Nanobody variants against a Haloferax methyltransferase domain-containing protein

The surface this nanobody covers on its target, a methyltransferase domain-containing protein from Haloferax, spans helices, strands and loops. It is rich in acidic side chains, with histidines, aromatic rings and a few arginines among them.

Target sequence: MPDDALGLAMLDRFRGCLRAPCIYRDGADTGDAHIYEHYLVPSERWPESKWEFVESLRPPVLDVGCGAGQHALAIQDRGEVVAFDVSPNAVRTARARGVESALVGDMFDPPTESGRFETVLANGTQIGLAGSLGDLANLLASLSEYTTDTGELVVDSYDSTRIDSEEFFGYRPDSRTGIARRTFHVEYGDLRGPDLEFLLVSPERLREVASDAGLDVADVSYSAPESSYFKARLR

Starting nanobody sequence: EVQLVESGGGLVQPGRSLTLSCAASGFTFSTYINGWYRQAPGKQRELVAAIVYTVTDYADSVKGRFTISRDNAKNSIYLQMNSLRPEDTALYYCAATNLLPGRQYWGQGTQVTVSS

Predicted starting complex, target first:
Amino acid sequence: MPDDALGLAMLDRFRGCLRAPCIYRDGADTGDAHIYEHYLVPSERWPESKWEFVESLRPPVLDVGCGAGQHALAIQDRGEVVAFDVSPNAVRTARARGVESALVGDMFDPPTESGRFETVLANGTQIGLAGSLGDLANLLASLSEYTTDTGELVVDSYDSTRIDSEEFFGYRPDSRTGIARRTFHVEYGDLRGPDLEFLLVSPERLREVASDAGLDVADVSYSAPESSYFKARLR
Amino acid sequence: EVQLVESGGGLVQPGRSLTLSCAASGFTFSTYINGWYRQAPGKQRELVAAIVYTVTDYADSVKGRFTISRDNAKNSIYLQMNSLRPEDTALYYCAATNLLPGRQYWGQGTQVTVSS
């Protein structure tokens, strides 16, 4: 069984300091996980663009793969948020930070009622864990069951048609245009997290997959004009 | 293309100060986690200081003595190192990490040697 390396690093850093280095690894390539900077910066320190994004999310929100709860914590004062993550220690961290509803759960079987959320948020390339275009269509269809009739899915990915492979950690090319993968695991001292593989899809591929799931891509927003990273809203 | 260029290293006596600089080109520093790392001979590279948004973070061994800062107009970061000790002797690296998981970019390093 893989260790909860990333989640334990979040919890340790929240309570004080890391007990060991925490890194991403893809073979010989490594990078600092930057636990505090990625997961624990309080919302009053966020840049305006991040605030604007989070404020655009309509409650009730289902926060899929919530990590240490940064989005849930920022939203919950203005409406209901149900947050969950597979990492017990990420959830423990979210609860310790003050997230009112944080659960241990799997995005392939969300631990909450269907049909009630105005926003289902899967941020951090979470939908890429589906692993194939077909399984991604199934995942999007499943998650859409948790929205109301006026609700939306909010997801993100990387557009491989904009990726420079030398500058993208964990990159695995695919012969199909607009498709790639990102592969790595987390190490925290002697702890080794699971091998993660994220399917990456361009907006054009996402439209195809969403159509197979009975959904439309209503909006696509790149983080910058030249960036491969984008967020999308599906209805 | 992405480049990080460090400067400001040198040989100094214990108790003195140095300022390290790192200029970035080919990307905008402010959208990244920016950091200073150091590696002493025979040791692993360690994080010394990091900055993201308006938030700074420091290794315990340098708190109160070192200060990281960023000048967005000059697309540069700095490390003010005060009260230097022999154990601060290391090759110091500037690094930038995509705030959304991506590759870290590294400079070539600048040597700081603290000895009498």

Nothing here is measured by experiment: the structures and the effects on binding are all computed predictions. Residues are numbered sequentially along each chain, not by an antibody scheme.

At the start, the binder's CDR1 lies against target H34, E37 and H38, and its framework Y37 hydrogen-bonds to target D32 and H34. CDR2 meets target R13 and the stretch from Y36 to P47, while CDR3 contacts include target D29, D32, E166 and E167. Each variant is built on and compared with the best design so far, called the template.

Q: What does T97R, in the binder's CDR3, do?

A: It scores far below the template. Binder T97 rests against target H34 and hydrogen-bonds to it, whereas the arginine variant cannot be placed reliably on the target. A short polar side chain probably fits beside this histidine in a way that a long, charged one cannot.

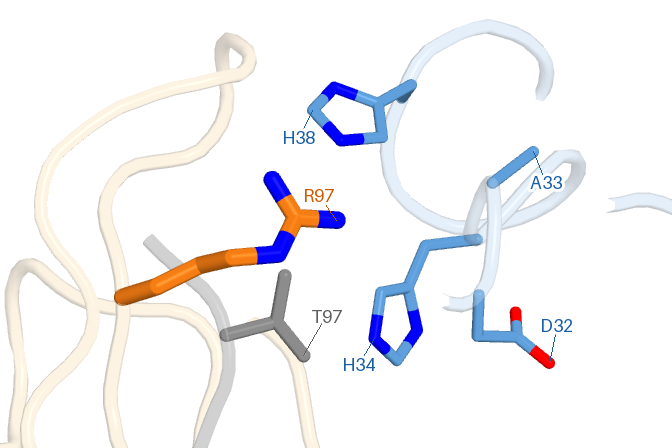
T97R near target D32, H34 and H38, with the old side chain in gray, the new one in orange and target residues in blue. Each close-up shows one of several predicted models, with close polar atoms joined by dashes; the text follows the consensus of the predictions, so the two can differ.

Q: How does L100P, further along CDR3, fare?

A: This variant scores above the template and takes its place. The leucine's contact with target Y229 gives way to a backbone hydrogen bond from binder P100 to target Y158, and binder P101 gains contact with target Y24. Two consecutive prolines restrict the backbone, which may hold the loop in a shape suited to this aromatic patch.

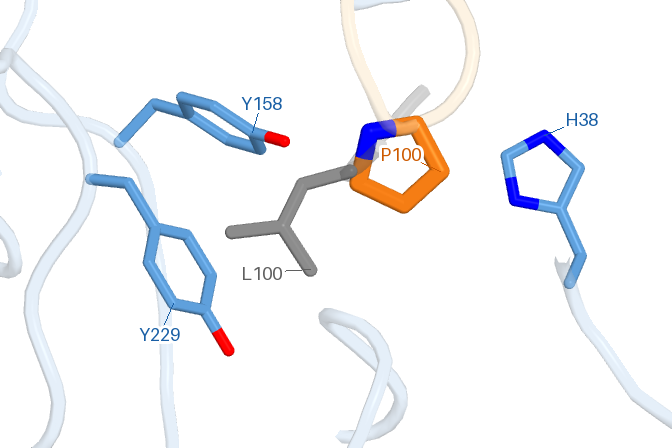
L100P with target H38, Y158 and Y229.

Q: What happens with Y53I/D57V in CDR2?

A: The pair scores far below the template. Binder Y53 lies against target P47, and binder D57 forms a salt bridge with target R13 and touches Y36, though it sits near the like charge of E37. The variant has no dependable binding arrangement. Losing the ring or the salt bridge could outweigh any relief from repulsion, but the two edits cannot be separated.

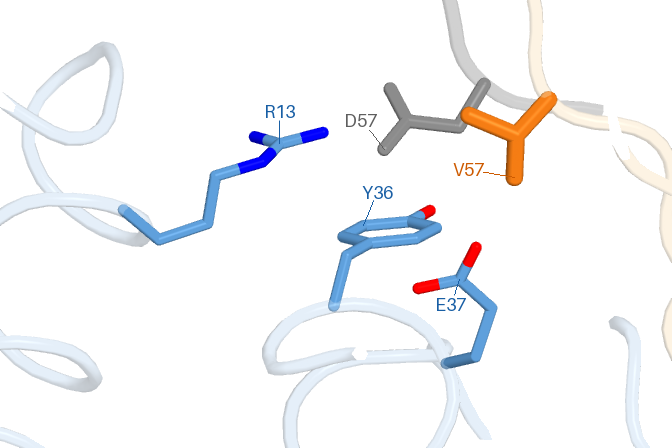
D57V with target R13, Y36 and E37.

Q: And Y53D/P101S, which edits both CDR2 and CDR3?

A: It scores far below the template, and its placement is uncertain. The edits remove the binder ring that meets target P47 and the proline that touches target Y24 and hydrogen-bonds through its backbone to R182. Small polar residues may cover these surfaces poorly, and serine may loosen the loop, though either edit could be responsible.

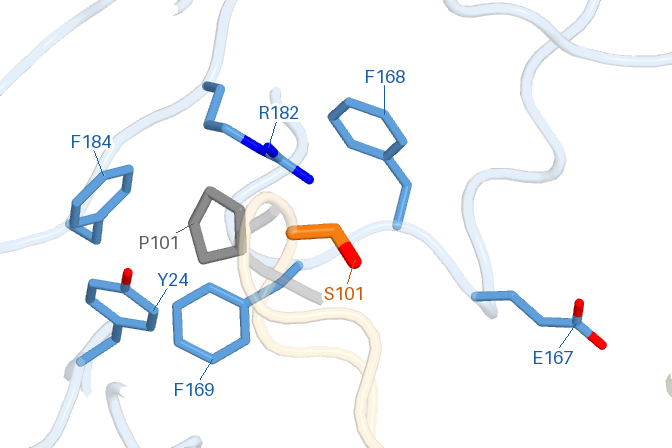
P101S, laid onto the earlier design's pose, with target Y24, F169, R182 and F184.

Q: What is the effect of I33L in CDR1?

A: The variant scores far below the template. Binder I33 sits against target H34 and E37, and with leucine no trustworthy complex emerges. The two side chains are the same size but branch at different points, so shape appears to matter here beyond hydrophobic character.

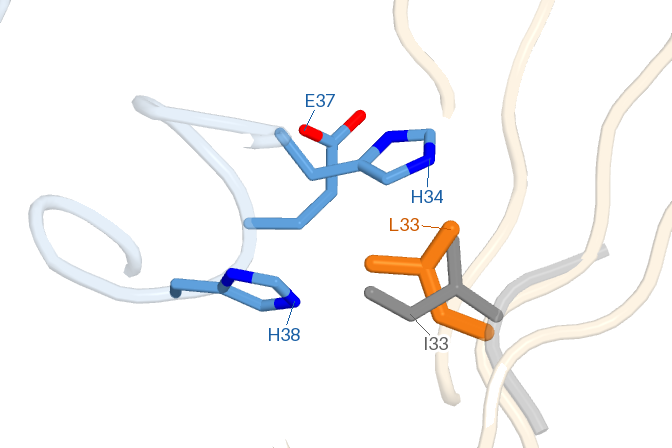
I33L with target H34, E37 and H38.

Q: Where does A50E, in CDR2, land?

A: It scores far below the template. Binder A50 only grazes target E37, and the glutamate variant has no well-defined position on the target. A larger, negative side chain next to that acid would plausibly bring both crowding and repulsion.

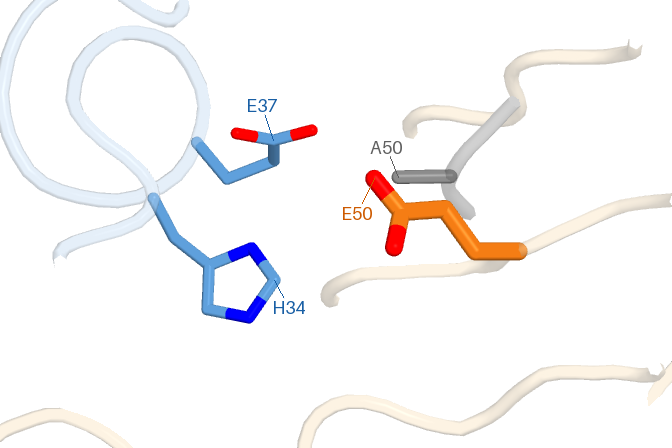
A50E with target H34 and E37.

Q: What comes of L99G in CDR3?

A: It scores far above the template and is carried forward. Binder L99 leans on target H38, which glycine hardly reaches, but neighboring P100 now settles against target Y24, H38 and Y39. Binder P101 loses its backbone hydrogen bond to target R182, and binder Y105 its packing with target E167. Removing the side chain probably gives the loop the room or backbone freedom to seat P100 among the rings, outweighing those losses.

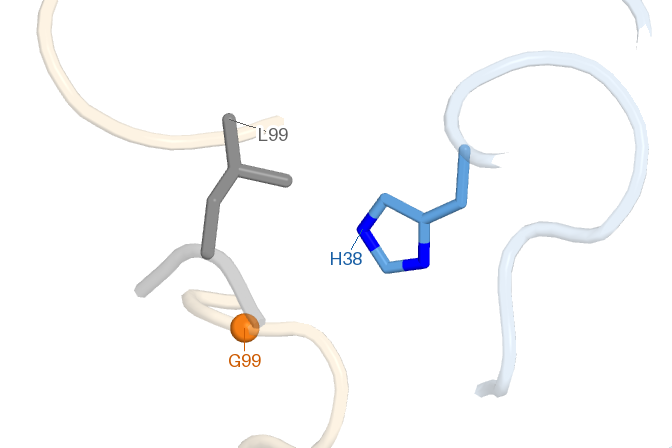
L99G beside target H38.

Q: How does N98Y, one position earlier, compare?

A: This edit scores far below the template. Binder N98 has only a glancing contact with target E167, and the tyrosine makes no lasting contact at all. So small a change in contacts does not explain the size of the drop.

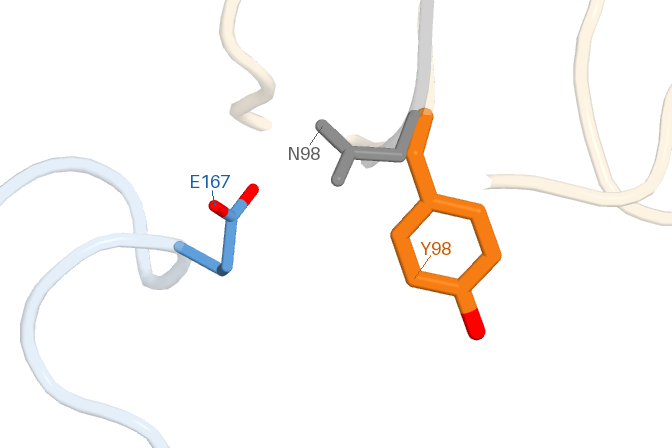
N98Y with target E167.

Q: What does T54Y do in CDR2?

A: It scores about level with the template, which keeps its threonine. The backbone of binder T54 hydrogen-bonds to target R45, while the tyrosine merely brushes that arginine. The position seems to tolerate a large side chain, and that hydrogen bond does not appear essential.

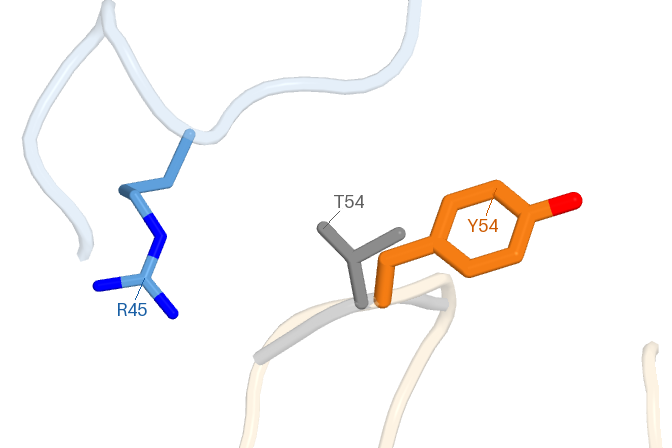
T54Y with target R45.

Q: And T56A, in the same loop?

A: The alanine variant scores far below the template. Binder T56 scarcely reaches target R45, and alanine has no steady partner, but contacts shift elsewhere. Packing is lost between binder T97 and target H34, binder P100 and target Y39, and binder P101 and target F169, although P100 gains a backbone hydrogen bond to target R182. The threonine may act indirectly, supporting a CDR2 shape that sets how the whole nanobody sits.

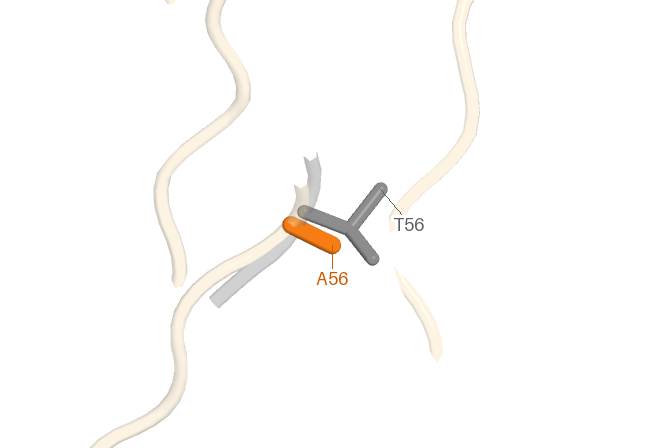
T56A, with no target residue close enough to be drawn.

Q: How does Q104K in CDR3 fare?

A: It scores far below the template. Binder Q104 makes a backbone-to-backbone hydrogen bond with target T30, and it lies against target D32 while hydrogen-bonding to that residue's backbone. The lysine variant yields no reliable complex. A positive charge might seem suited to this acidic strand, but the fit probably depends on glutamine's particular hydrogen-bonding geometry.

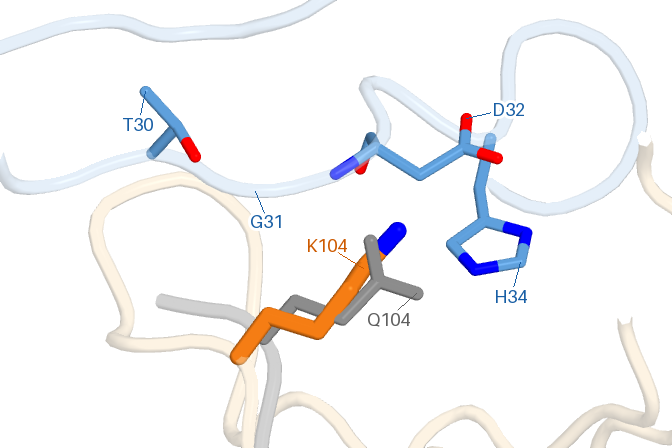
Q104K, laid onto the earlier design's pose, with target T30, G31, D32 and H34.

Q: What happens with P100L/G102F, both in CDR3?

A: Together they score far below the template. Of the target rings that binder P100 meets, leucine keeps H38 and gives up Y24 and Y39. Binder G102 lightly touches target Y24, T30, G31 and F169, whereas phenylalanine presses against Y24, G31 and D32. Binder R103 gains contact with target E167 but loses its salt bridge to D29, and binder Q104 loses its backbone bond to target T30. The added bulk may shift the loop along the strand, though neither edit can be blamed alone.

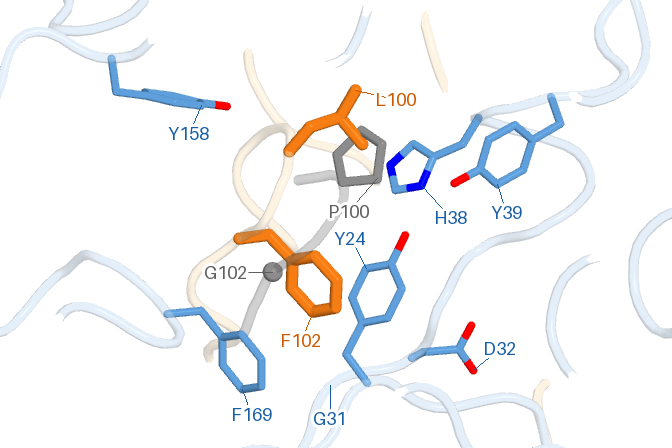
P100L/G102F with target Y24, G31, D32, H38 and Y39.

Q: What does adding a methyl group to CDR3 with G99A do?

A: The variant scores below the template. Glycine's faint contact with target H38 disappears, and binder P100 no longer meets target Y39. Since both alanine and leucine trail glycine here, even a small side chain seems to hinder the seating of the neighboring proline.

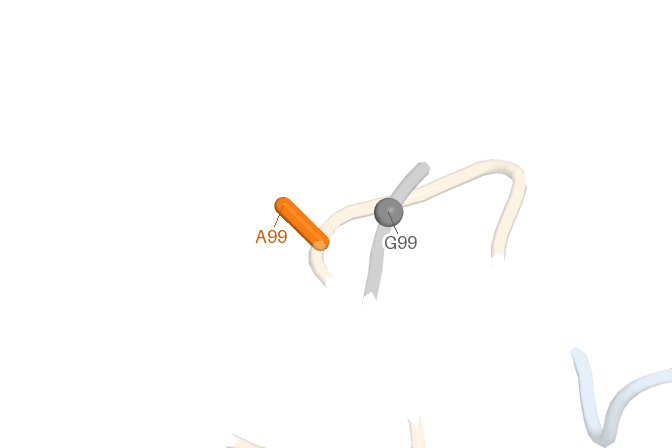
G99A, with no target residue near enough to be shown.

Q: Where does T54G, in CDR2, land?

A: It scores far below the template. Binder T54 hydrogen-bonds to target R45 through its backbone, which glycine could in principle do too, yet the variant cannot be positioned with confidence. As tyrosine is tolerated here, the likelier problem is that glycine makes this loop too flexible.

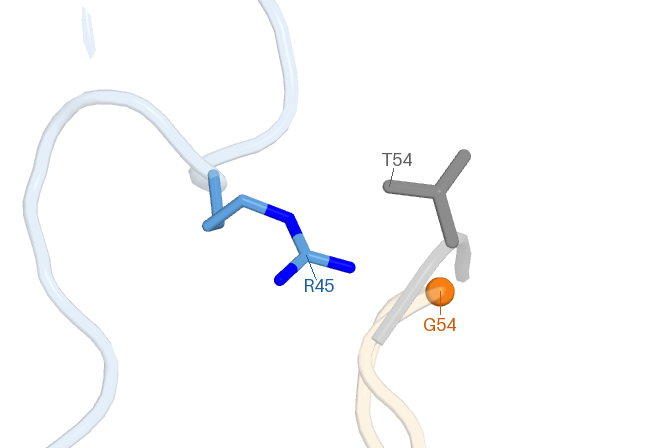
T54G, laid onto the earlier design's pose, with target R45.

Q: What comes of F29I/N98R, in CDR1 and CDR3?

A: The pair scores above the template and replaces it. Binder position 29 has no stable target contact before or after, and R98 does not keep the asparagine's slight touch on target E167, so the contacts leave the gain unexplained. Unlike tyrosine, arginine could offer long-range attraction to this acidic surface, but neither edit is tested alone.

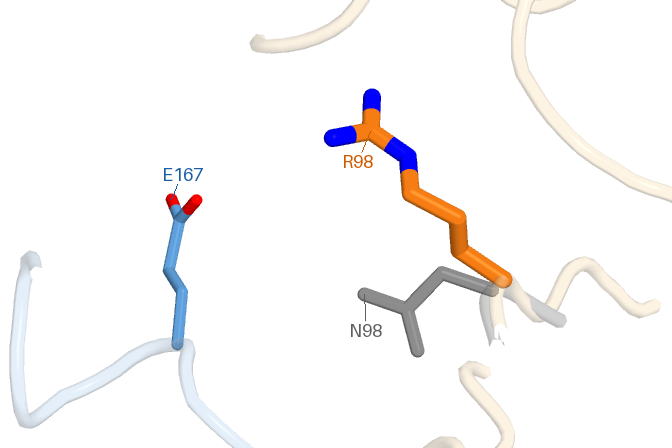
N98R with target E167.

Q: How does V52K/Y53W in CDR2 compare?

A: It scores far below the template. Binder V52 rests against target E37 and binder Y53 against target P47, while the variant has no convincing placement. Lysine could in principle pair with the glutamate, but both new side chains are larger, and either may crowd the interface.

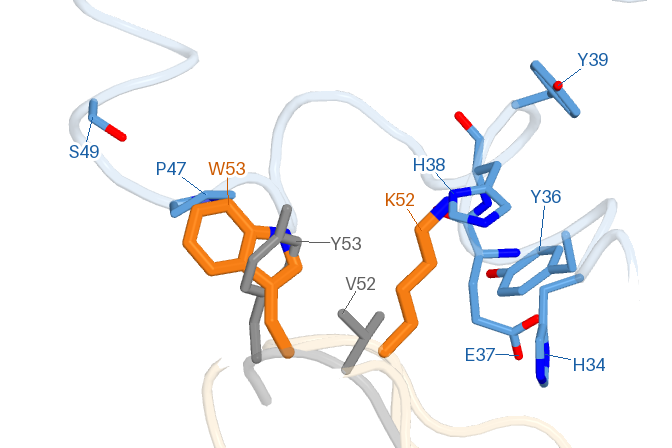
V52K/Y53W, laid onto the earlier design's pose, with target residues including Y36, E37 and P47.

The best design overall carries F29I/N98R/L99G/L100P. It scores far above the starting design, and its interface is predicted with confidence.

Final nanobody sequence: EVQLVESGGGLVQPGRSLTLSCAASGFTISTYINGWYRQAPGKQRELVAAIVYTVTDYADSVKGRFTISRDNAKNSIYLQMNSLRPEDTALYYCAATRGPPGRQYWGQGTQVTVSS

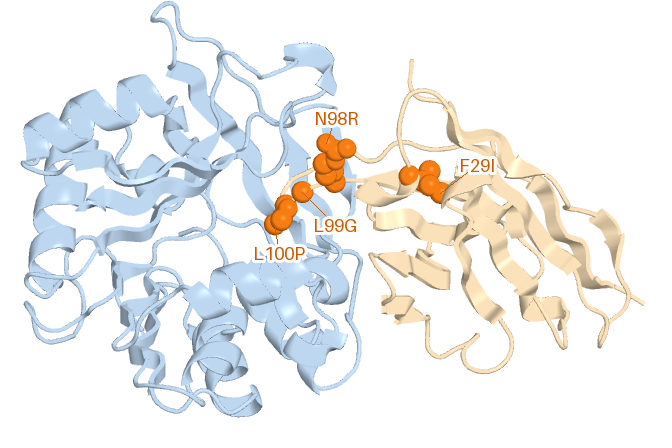
The whole final complex, with the target in pale blue, the binder in pale orange and the side chains that differ from the start as orange spheres.

Against this target, the predictions favor a CDR3 with glycine at 99 followed by two prolines. Binder P100 lies against target Y24, H38 and Y39, and binder P101 against target Y24, F169, R182 and F184. Polar contacts follow: binder R103 pairs with target D29 and bonds to the backbone of E166, and binder Q104 bonds to the target backbone at T30 and D32. Threonine is preferred to arginine at binder position 97, and I29 with R98 is favored as a pair.

Elsewhere, the favored binder keeps branched, hydrophobic I33 and V52 against target E37, aromatic Y53 on target P47, V55 on target V41 and R45, and acidic D57 paired with target R13. Its framework Y37 and L47 meet target H34, and its T56 matters despite little direct contact.

The predictions disfavor an acid at binder position 50, leucine at 33, glycine at 54, tyrosine at 98 and either side chain tried at 99, as well as the paired enlargements at 52 and 53 or at 100 and 102. Although the surface is acidic, they also disfavor positive charge that replaces a closely fitted contact, as at binder positions 97 and 104.